Antibody Fv swaps against a BPSL0067 family protein

A lysine on a target loop sits among two acidic side chains and a tyrosine from the starting antibody. It belongs to a BPSL0067 family protein from Neptunomonas phycophila. All structures and binding effects here are computed; none are measured.

Target: MSDGHFVYTKVKSLEGKPKVFGGQCAGLVQWYTKVGKADTWREGIQVRGNASEIVSGTAVATFENGVYPNRSHGNHAALYISQDSQGIWVMDQWTSKPSISKRKMLFRGKNSDGSFVDPSNNGDALSVIIHE

Starting Fv: VH: EVQLQESGPSLVKPSQTLSLTCSVTGDSVTNDEWSWIRKFPGNKLEYMGYIDEHGDTGYHPSLKSRISITRDTSKNQYYLQLNSVTTEDTATYYCASLSLGVWGAGTTVTVSS VL: DIVLTQSPATLSVTPGDSVSLSCRASQSIILTLHWYQQKSHESPRLLIKYAKTLISGIPSRFSGSGSGTDFTLSINSVETEDFGMYFCQQSDDTIDTFGGGTKLEIK

Predicted complex (target, then binder):
């Protein structure tokens, strides 16, 4: 269930702390977990609807074709906290965010072409990070 | 394989500071989260606190005013300091990696005048 | 603090019996419950992590179940080496807590 998942169990203690590892979103999960370089990340189970298999502190990200996109926007990585019927609570950071803090990524569905609406702000786009 | 071993005094007088050392072998002390746990007479376990891979700590609220957990990366050790002890601090003290499920053998500390 | 309540406090059984040990959390901890065995004069030994994941090297007669607030450790056909103390531990919050333990003893 949590086999092959990368977990930082103290995730809730991060609220309000200074950003780490360059301050980009991937840096948070790379600093606090053993996920390694983003080019080694593969898509695991989708977060939405799988709360019974995903513990707090699990590293999650947006994926395209099973891999984390190597580009400057339209992707995201975070530490999972919990979910409800409206969205997924995550602990995250990004360059312009003042500090590490939690936020709720609402479920926003897909575009007509099947891609996720605004993946970096859409809870539907989150899957667990695994390796090969 | 990771192994943990506690060392320190077996007897401490009330109002003094209890100081314990955990020696880590088989991995670097910077590669995991390390904890101190104690077992009271009567078999109750209490999680005292931790130090993580980055040197950040967290402590049980009832101990926060008198506990300190530190590490020395050059010696591959981490430490417990518990100030102002009373007889209620008499326990077996364990160092552990709860993420790995690895515990030291434990060291029994009696607080007595 | 999240309180873990283990029951029963003591189980007296004959080798070959199958048993279930209960751990109840004061609030939902989803799956972040772990089971340990501690024999006399030994350190705790991790058996099950995340409610139901058996640790490598632990005999398959041990299994875990449950989620949320109610968790069970099951031992199918108790063997003589299984007698001792069993603790549950949660890691859902910043500060972990332990249950009071169940003593498994020979009848």
């Amino acid at each position: 269930m949590s086999d092959g998942h990368f977990v930082y169990t103290k995730v809730k203690s991060l609220e309000g702390k200074p950003k780490v590892f360059g301050g980009q979103c991937a840096g948070l999960v790379q600093w606090y977990t053993k996920v390694g370089k983003a080019d080694t990340w593969r898509e695991g189970i989708q977060v939405r609807g799988n709360a019974s298999e995903i513990v707090s502190g699990t590293a999650v990200a947006t994926f395209e074709n099973g891999v984390y996109p190597n580009r400057s926007h339209g992707n995201h990585a975070a530490l999972y906290i919990s979910q409800d019927s409206q969205g997924i609570w995550v602990m995250d950071q990004w360059t312009s965010k003042p500090s590490i803090s939690k936020r709720k990524m609402l479920f926003r569905g897909k575009n007509s072409d099947g891609s996720f609406v605004d993946p970096s702000n859409n809870g539907d786009a989150l899957s667990v990070i695994i390796h090969e | 394989e990771v192994q943990l071993q506690e060392s320190g005094p077996s007897l401490v007088k009330p109002s003094q500071t209890l100081s314990l050392t955990c020696s880590v072998t088989g991995d670097s002390v910077t590669n995991d989260e390390w904890s101190w746990i104690r077992k009271f007479p009567g078999n109750k376990l209490e999680y005292m606190g931790y130090i993580d891979e980055h040197g950040d700590t967290g402590y049980h609220p009832s101990l926060k005013s008198r506990i300190s957990i530190t590490r020395d990366t050059s010696k591959n050790q981490y430490y417990l300091q518990l100030n102002s002890v009373t007889t209620e601090d008499t326990a077996t003290y364990y160092c552990a990696s709860l993420s790995l499920g690895v515990w030291g053998a434990g060291t029994t500390v009696t607080v007595s005048s | 603090d999240i309180v873990l309540t283990q029951s029963p406090a003591t189980l007296s059984v004959t080798p070959g019996d199958s048993v279930s040990l209960s751990c109840r959390a004061s609030q939902s901890i989803i799956l972040t419950l772990h089971w340990y065995q501690q024999k006399s004069h030994e350190s705790p030994r991790l058996l099950i992590k995340y409610a139901k994941t058996l640790i490598s090297g632990i005999p398959s007669r041990f299994s875990g179940s449950g989620s949320g607030t109610d968790f069970t450790l099951s031992i199918n056909s108790v063997e003589t080496e299984d007698f001792g103390m069993y603790f549950c531990q949660q890691s859902d919050d910043t500060i972990d807590t332990f249950g009071g333990g169940t003593k498994l003893e020979i009848k």

Binder residues carry HC (heavy chain) or LC (light chain), and unprefixed residues are the target's. Numbering is sequential along each chain.

At the start, the lysine, K10, forms salt bridges with HC E33 and LC D96, lies against HC Y50 and hydrogen-bonds to the LC T94 backbone. HC D52 and HC H54 meet the aromatic group of Y8, W31 and Y32. LC L31, LC T32 and LC Y50 cover S52, E53 and V55, while LC D92 pairs with K12.

Trial 1. Should the binder carry LC L31→R, its predicted affinity stays about level. The CDR-L1 leucine rests on S52 and E53. Arginine instead forms a salt bridge with D3, hydrogen-bonds to the E53 backbone and touches V55. The cost of desolvating and ordering a long, charged side chain may offset these bonds. The start remains the current lead.

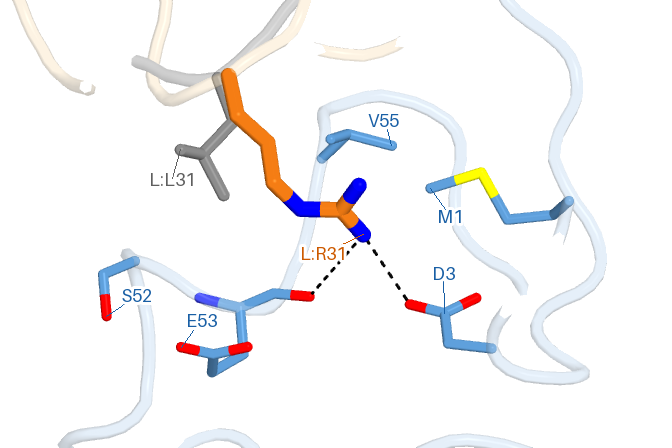
LC L31→R near D3, S52, E53 and V55, with the old side chain gray, the new one orange and target residues blue. Each close-up shows one of several predicted models, with close polar atoms joined by dashes; the description keeps to bonds found in a majority of the models.

Trial 2. With HC Y50→E, binding is expected to decrease. The CDR-H2 tyrosine lies against K10, whereas the glutamate variant cannot be placed reliably. With acidic partners already present, the lysine may gain more from a ring along its hydrocarbon stem than from another charge.

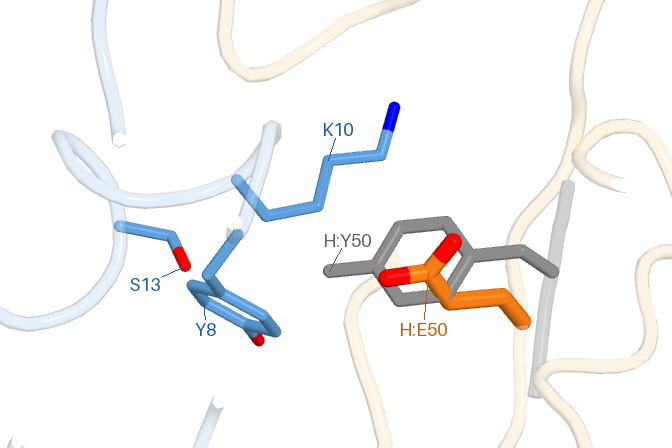
HC Y50→E with target Y8, K10 and S13.

Trial 3. LC T32→I/K49→R/K52→P sharply lowers predicted affinity. LC T32 touches V55 in the current lead, and neither lysine has a steady partner. The variant's placement is uncertain, so the loss cannot be traced to a contact or a single swap.

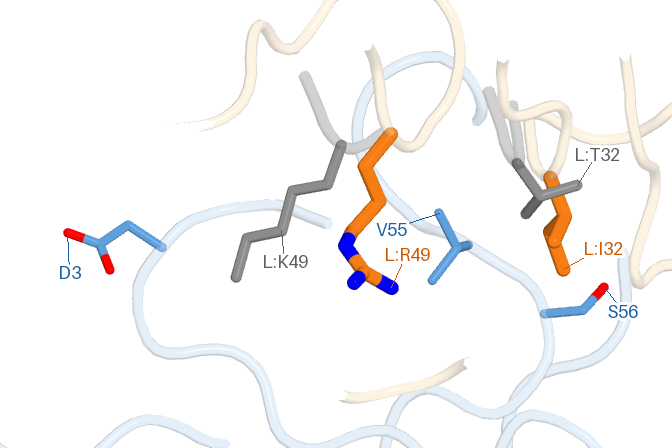
LC T32→I/K49→R beside target D3, V55 and S56.

Trial 4. Versus the current lead, LC K52→F is probably the weaker binder. This CDR-L2 lysine has no lasting target contact to lose, and the variant has no dependable binding geometry. The contacts leave the result unexplained.

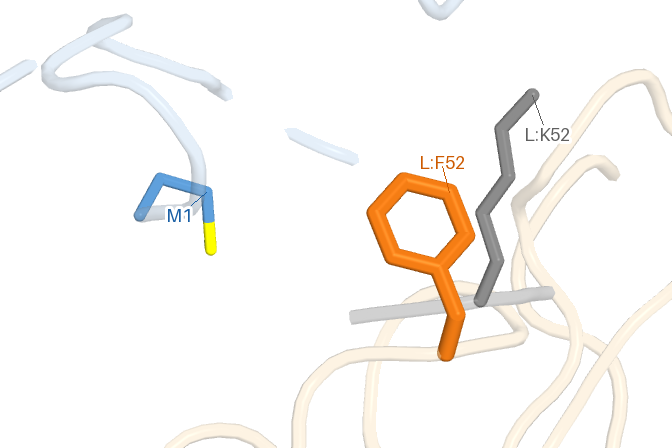
LC K52→F with target M1.

Trial 5. Should the binder carry LC Y50→F, its modelled affinity falls. The CDR-L2 tyrosine rests on V55, and phenylalanine removes only its hydroxyl. The resulting complex is too uncertain to show why that matters.

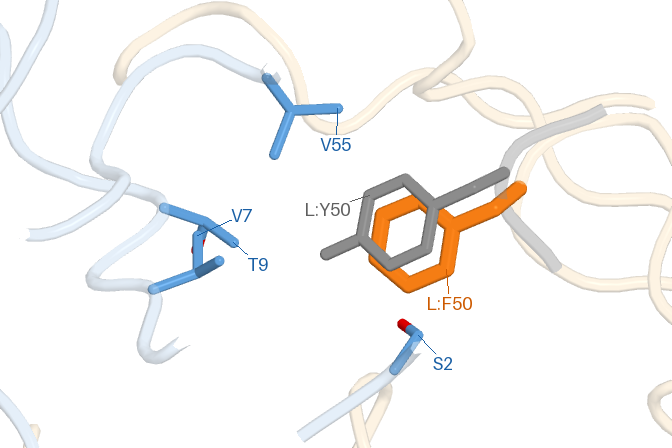
LC Y50→F among target S2, V7, T9 and V55.

Trial 6. Once HC D52→K/LC K52→V/LC D92→Q is in place, binding is expected to drop steeply. The swaps remove the aspartates that hydrogen-bond to Y8 and pair with K12, and no trustworthy arrangement emerges. Either loss could contribute, but the swaps are not tested apart.

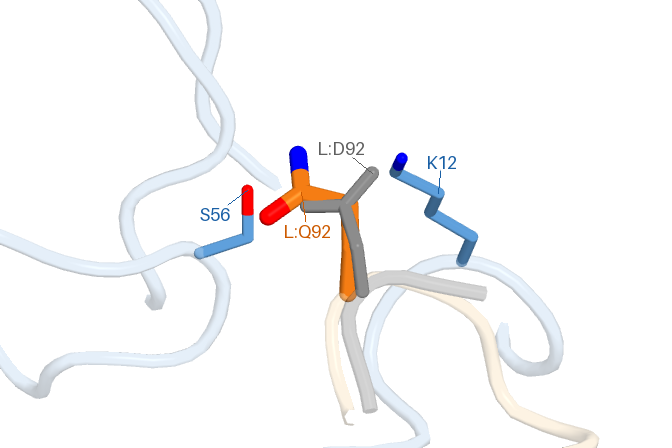
LC D92→Q near target K12 and S56, with the variant laid onto the earlier design's pose.

Trial 7. HC E53→L/LC T32→D/LC D92→N greatly raises predicted affinity. In CDR-H2, a glutamate that only grazes Y32 and K34 becomes a leucine seated against Y8 and Y32. LC N92 holds K12 by a hydrogen bond in place of the salt bridge, while LC D32 only brushes V55 and S56. HC E33 also gains a hydrogen bond to T9, and HC D52 settles against Y8. Nonpolar contact with the tyrosines is a plausible source of the gain, though no swap is isolated. This variant becomes the current lead.

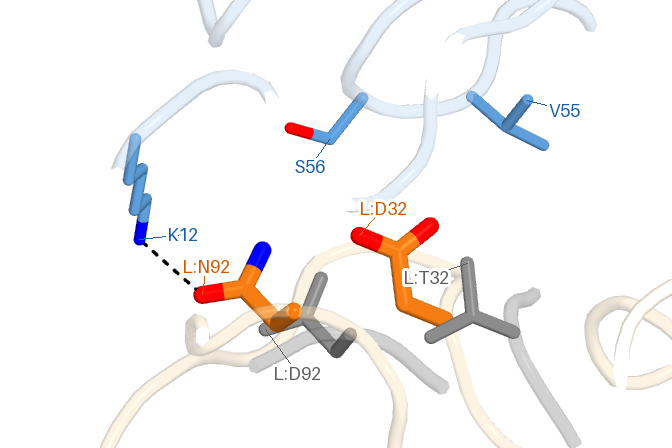
LC D92→N/T32→D with target K12, V55 and S56.

Trial 8. Against the current lead, HC H54→Y/LC L31→I/LC T94→V is probably a much weaker binder. HC Y54 keeps the histidine's contacts with W31 but loses Y32. LC I31 trades M1 for V55. LC V94 keeps its backbone bond to K10 but, lacking a hydroxyl, drops the bond to the S13 backbone. HC D52 and HC L53 also stop packing against Y8, so a disturbed fit at the aromatic group may contribute.

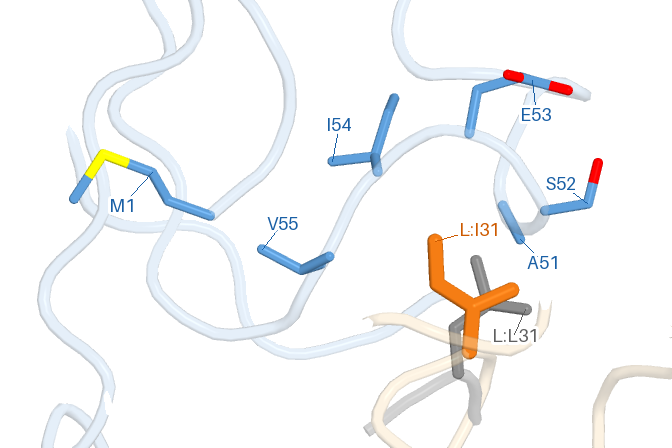
LC L31→I near target M1, S52 and V55.

Trial 9. Should the binder carry HC L53→F, its predicted affinity falls sharply. Phenylalanine meets Y8 and Y32 as leucine does, so the contacts do not explain the drop. A larger, flat ring may fit this space less comfortably.

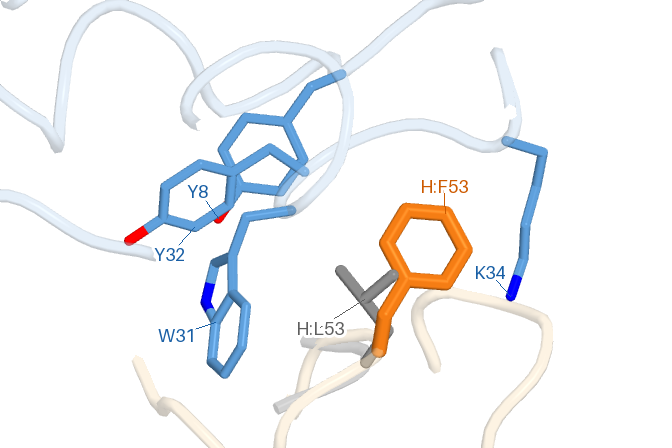
HC L53→F beside target Y8, W31, Y32 and K34.

Trial 10. With HC L53→M/LC I30→D/LC D32→E, binding is expected to decrease greatly. Methionine only skims Y8 and Y32, and HC D52 loses its packing against Y8. LC position 30 stays marginal near S82, while the longer LC E32 hydrogen-bonds to the side chain and backbone of S56. Looser cover of the tyrosines may outweigh those new bonds.

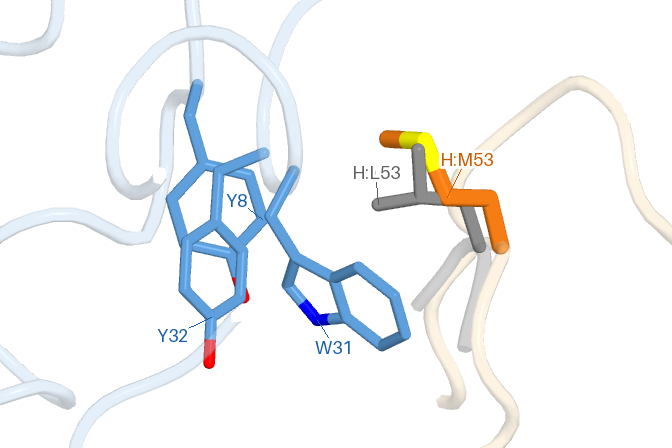
HC L53→M with target Y8, W31 and Y32.

Trial 11. LC S91→Y lowers computed affinity by a wide margin. The CDR-L3 serine hardly reaches T9, whereas tyrosine presses against it. LC L31 picks up V55 and LC D32 bonds to S56, but the LC T94 backbone loses its hydrogen bond to K10. The added bulk may pull the loop away from the lysine.

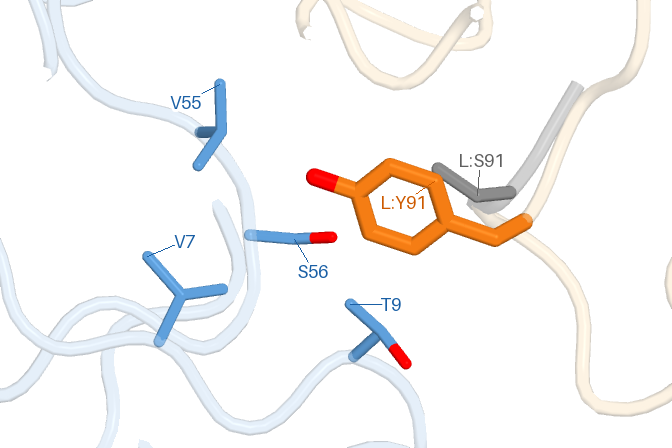
LC S91→Y among target V7, T9, V55 and S56.

Trial 12. Versus the current lead, LC Y50→I is probably the stronger binder. Tyrosine touches M1 and V55, while isoleucine lies along S52, E53, I54 and V55 in a shifted pose. HC E33 moves its packing from K10 to Y8 and T9 and bonds to the T9 backbone, and LC L31 leaves S52. A compact, branched side chain seems to fit this stretch better than the rings tried here. The swap is carried forward.

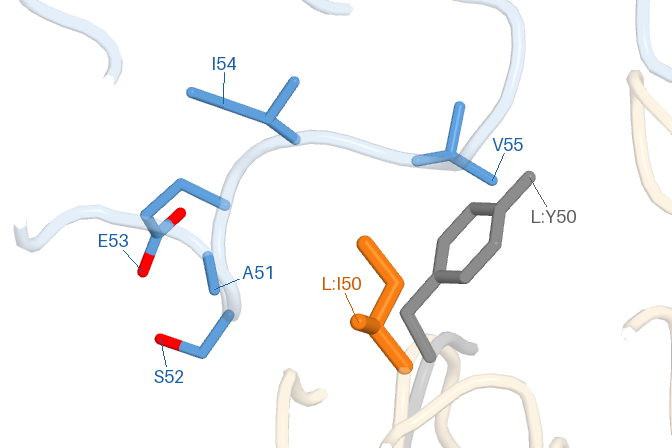
LC Y50→I along target A51 to V55, with the old binder laid onto the new pose.

Trial 13. Should the binder carry HC S99→K, its predicted affinity rises. The CDR-H3 serine makes only glancing contact with M1 and T9. Lysine lies against V7 and T9 and hydrogen-bonds to the V7 backbone, so its reach probably helps. HC H54 gains a further bond to W31 and contact with Y32, although HC E33 and HC L53 lose packing against T9 and T33, respectively. The swap joins the current lead.

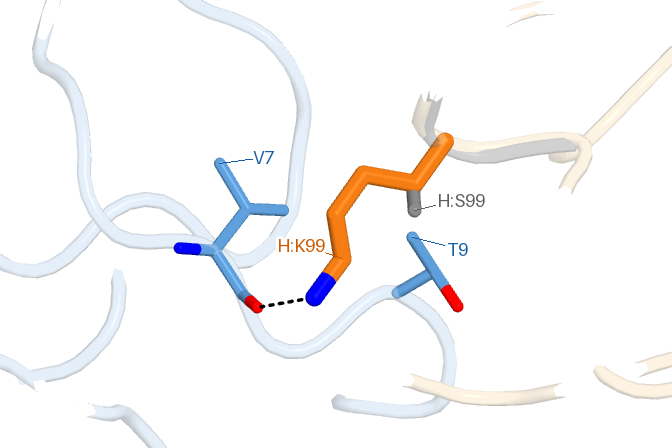
HC S99→K with target V7 and T9.

Trial 14. Once HC Y50→L is made, binding is expected to weaken greatly. Leucine still touches K10, but framework HC Y47 loses its hydrogen bond to that lysine, and HC H54 gives up its newly gained contacts. Restored packing against T9 and T33 does not appear to compensate. Taken with the glutamate result, this suggests the tyrosine helps shape the space around K10.

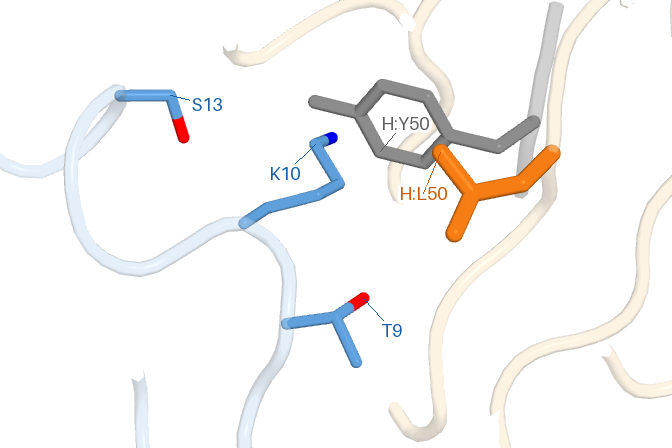
HC Y50→L near target T9, K10 and S13.

Trial 15. HC D52→E lowers modelled affinity. Both acids hydrogen-bond to Y8 and lie against it. Packing is added at T9 and S13, but HC L53 loses Y32. The extra methylene may nudge the neighbouring leucine out of position.

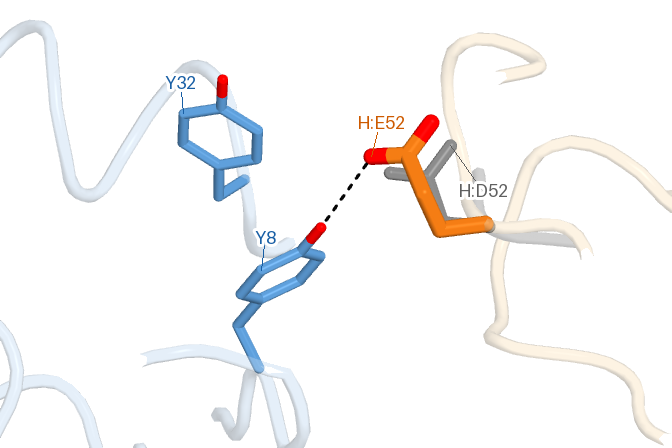
HC D52→E beside target Y8 and Y32.

Trial 16. Compared with the current lead, HC E33→V/HC Y50→M/LC N92→M is probably the weaker binder. Valine keeps Y8 but loses the hydrogen bonds to T9, HC M50 still meets K10, and LC M92 retains only its backbone bond to K12. HC H54 loses a bond to W31 and HC K99 its bond to V7. New packing at K10, T33 and K34 apparently falls short of replacing these bonds, though each swap's share is unknown.

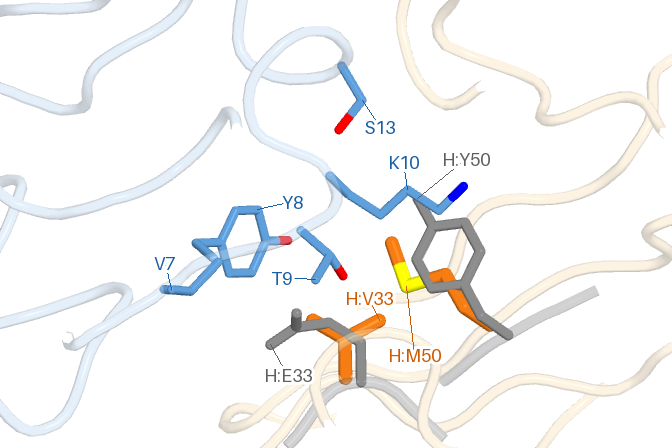
HC E33→V/Y50→M with target Y8, T9 and K10.

Trial 17. Should the binder carry HC E33→I, its predicted affinity holds roughly steady. In CDR-H1, isoleucine exchanges the hydrogen bonds to T9 for packing across Y8, T9 and K10. HC N31 loses a bond to K34, and HC L53 and HC H54 leave Y32. Nonpolar contact seems able to stand in for the glutamate's bonds. The current lead is unchanged.

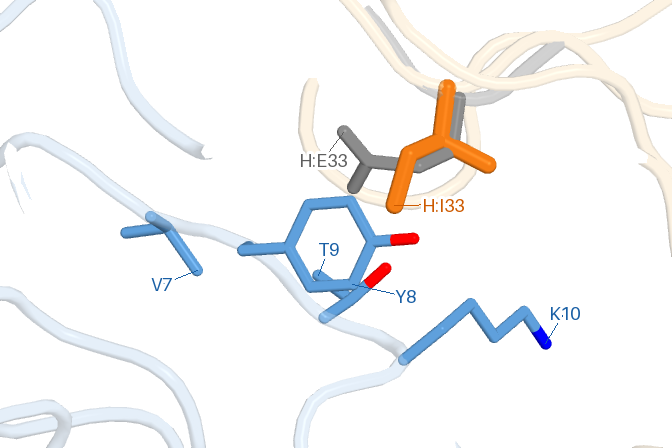
HC E33→I along target V7, Y8, T9 and K10.

The best design overall comes from trial 13 and carries HC E53→L/S99→K and LC T32→D/Y50→I/D92→N. It is predicted to bind far more strongly than the start, with a confidently modelled interface.

Final Fv: VH: EVQLQESGPSLVKPSQTLSLTCSVTGDSVTNDEWSWIRKFPGNKLEYMGYIDLHGDTGYHPSLKSRISITRDTSKNQYYLQLNSVTTEDTATYYCASLKLGVWGAGTTVTVSS VL: DIVLTQSPATLSVTPGDSVSLSCRASQSIILDLHWYQQKSHESPRLLIKIAKTLISGIPSRFSGSGSGTDFTLSINSVETEDFGMYFCQQSNDTIDTFGGGTKLEIK

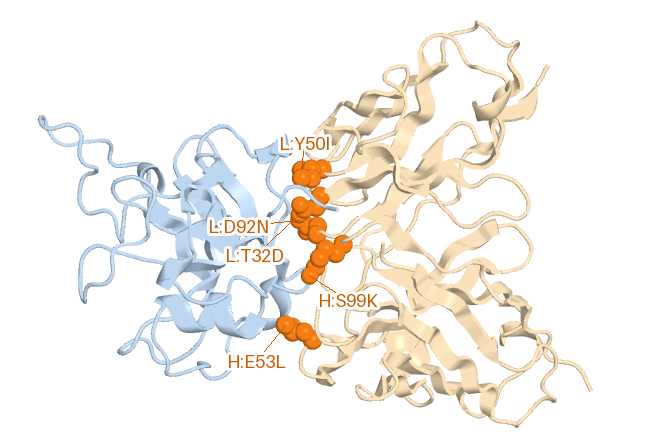
The final complex, with the target pale blue, the binder pale orange and side chains that differ from the start as orange spheres.

The predictions favor a binder that encloses K10 with HC Y50, HC Y47, the LC D96 carboxylate and the LC T94 backbone. At Y8, W31 and Y32, they favor a short acid at HC 52 and leucine at HC 53, alongside the hydrogen-bonding HC H54. They also prefer a branched aliphatic residue at LC 50 for S52 to V55, and a long hydrogen-bond donor at HC 99 for the V7 backbone. HC 33 accepts glutamate or isoleucine. LC N92, which bonds to K12, and LC D32 are supported only as part of a combination.

The predictions argue against trading the HC 50 tyrosine for an acid or leucine, lengthening HC D52, or placing aromatic rings at HC 53, LC 52 or LC 91. Added contacts tend not to improve predicted binding when they loosen the hold on K10 or the aromatic group.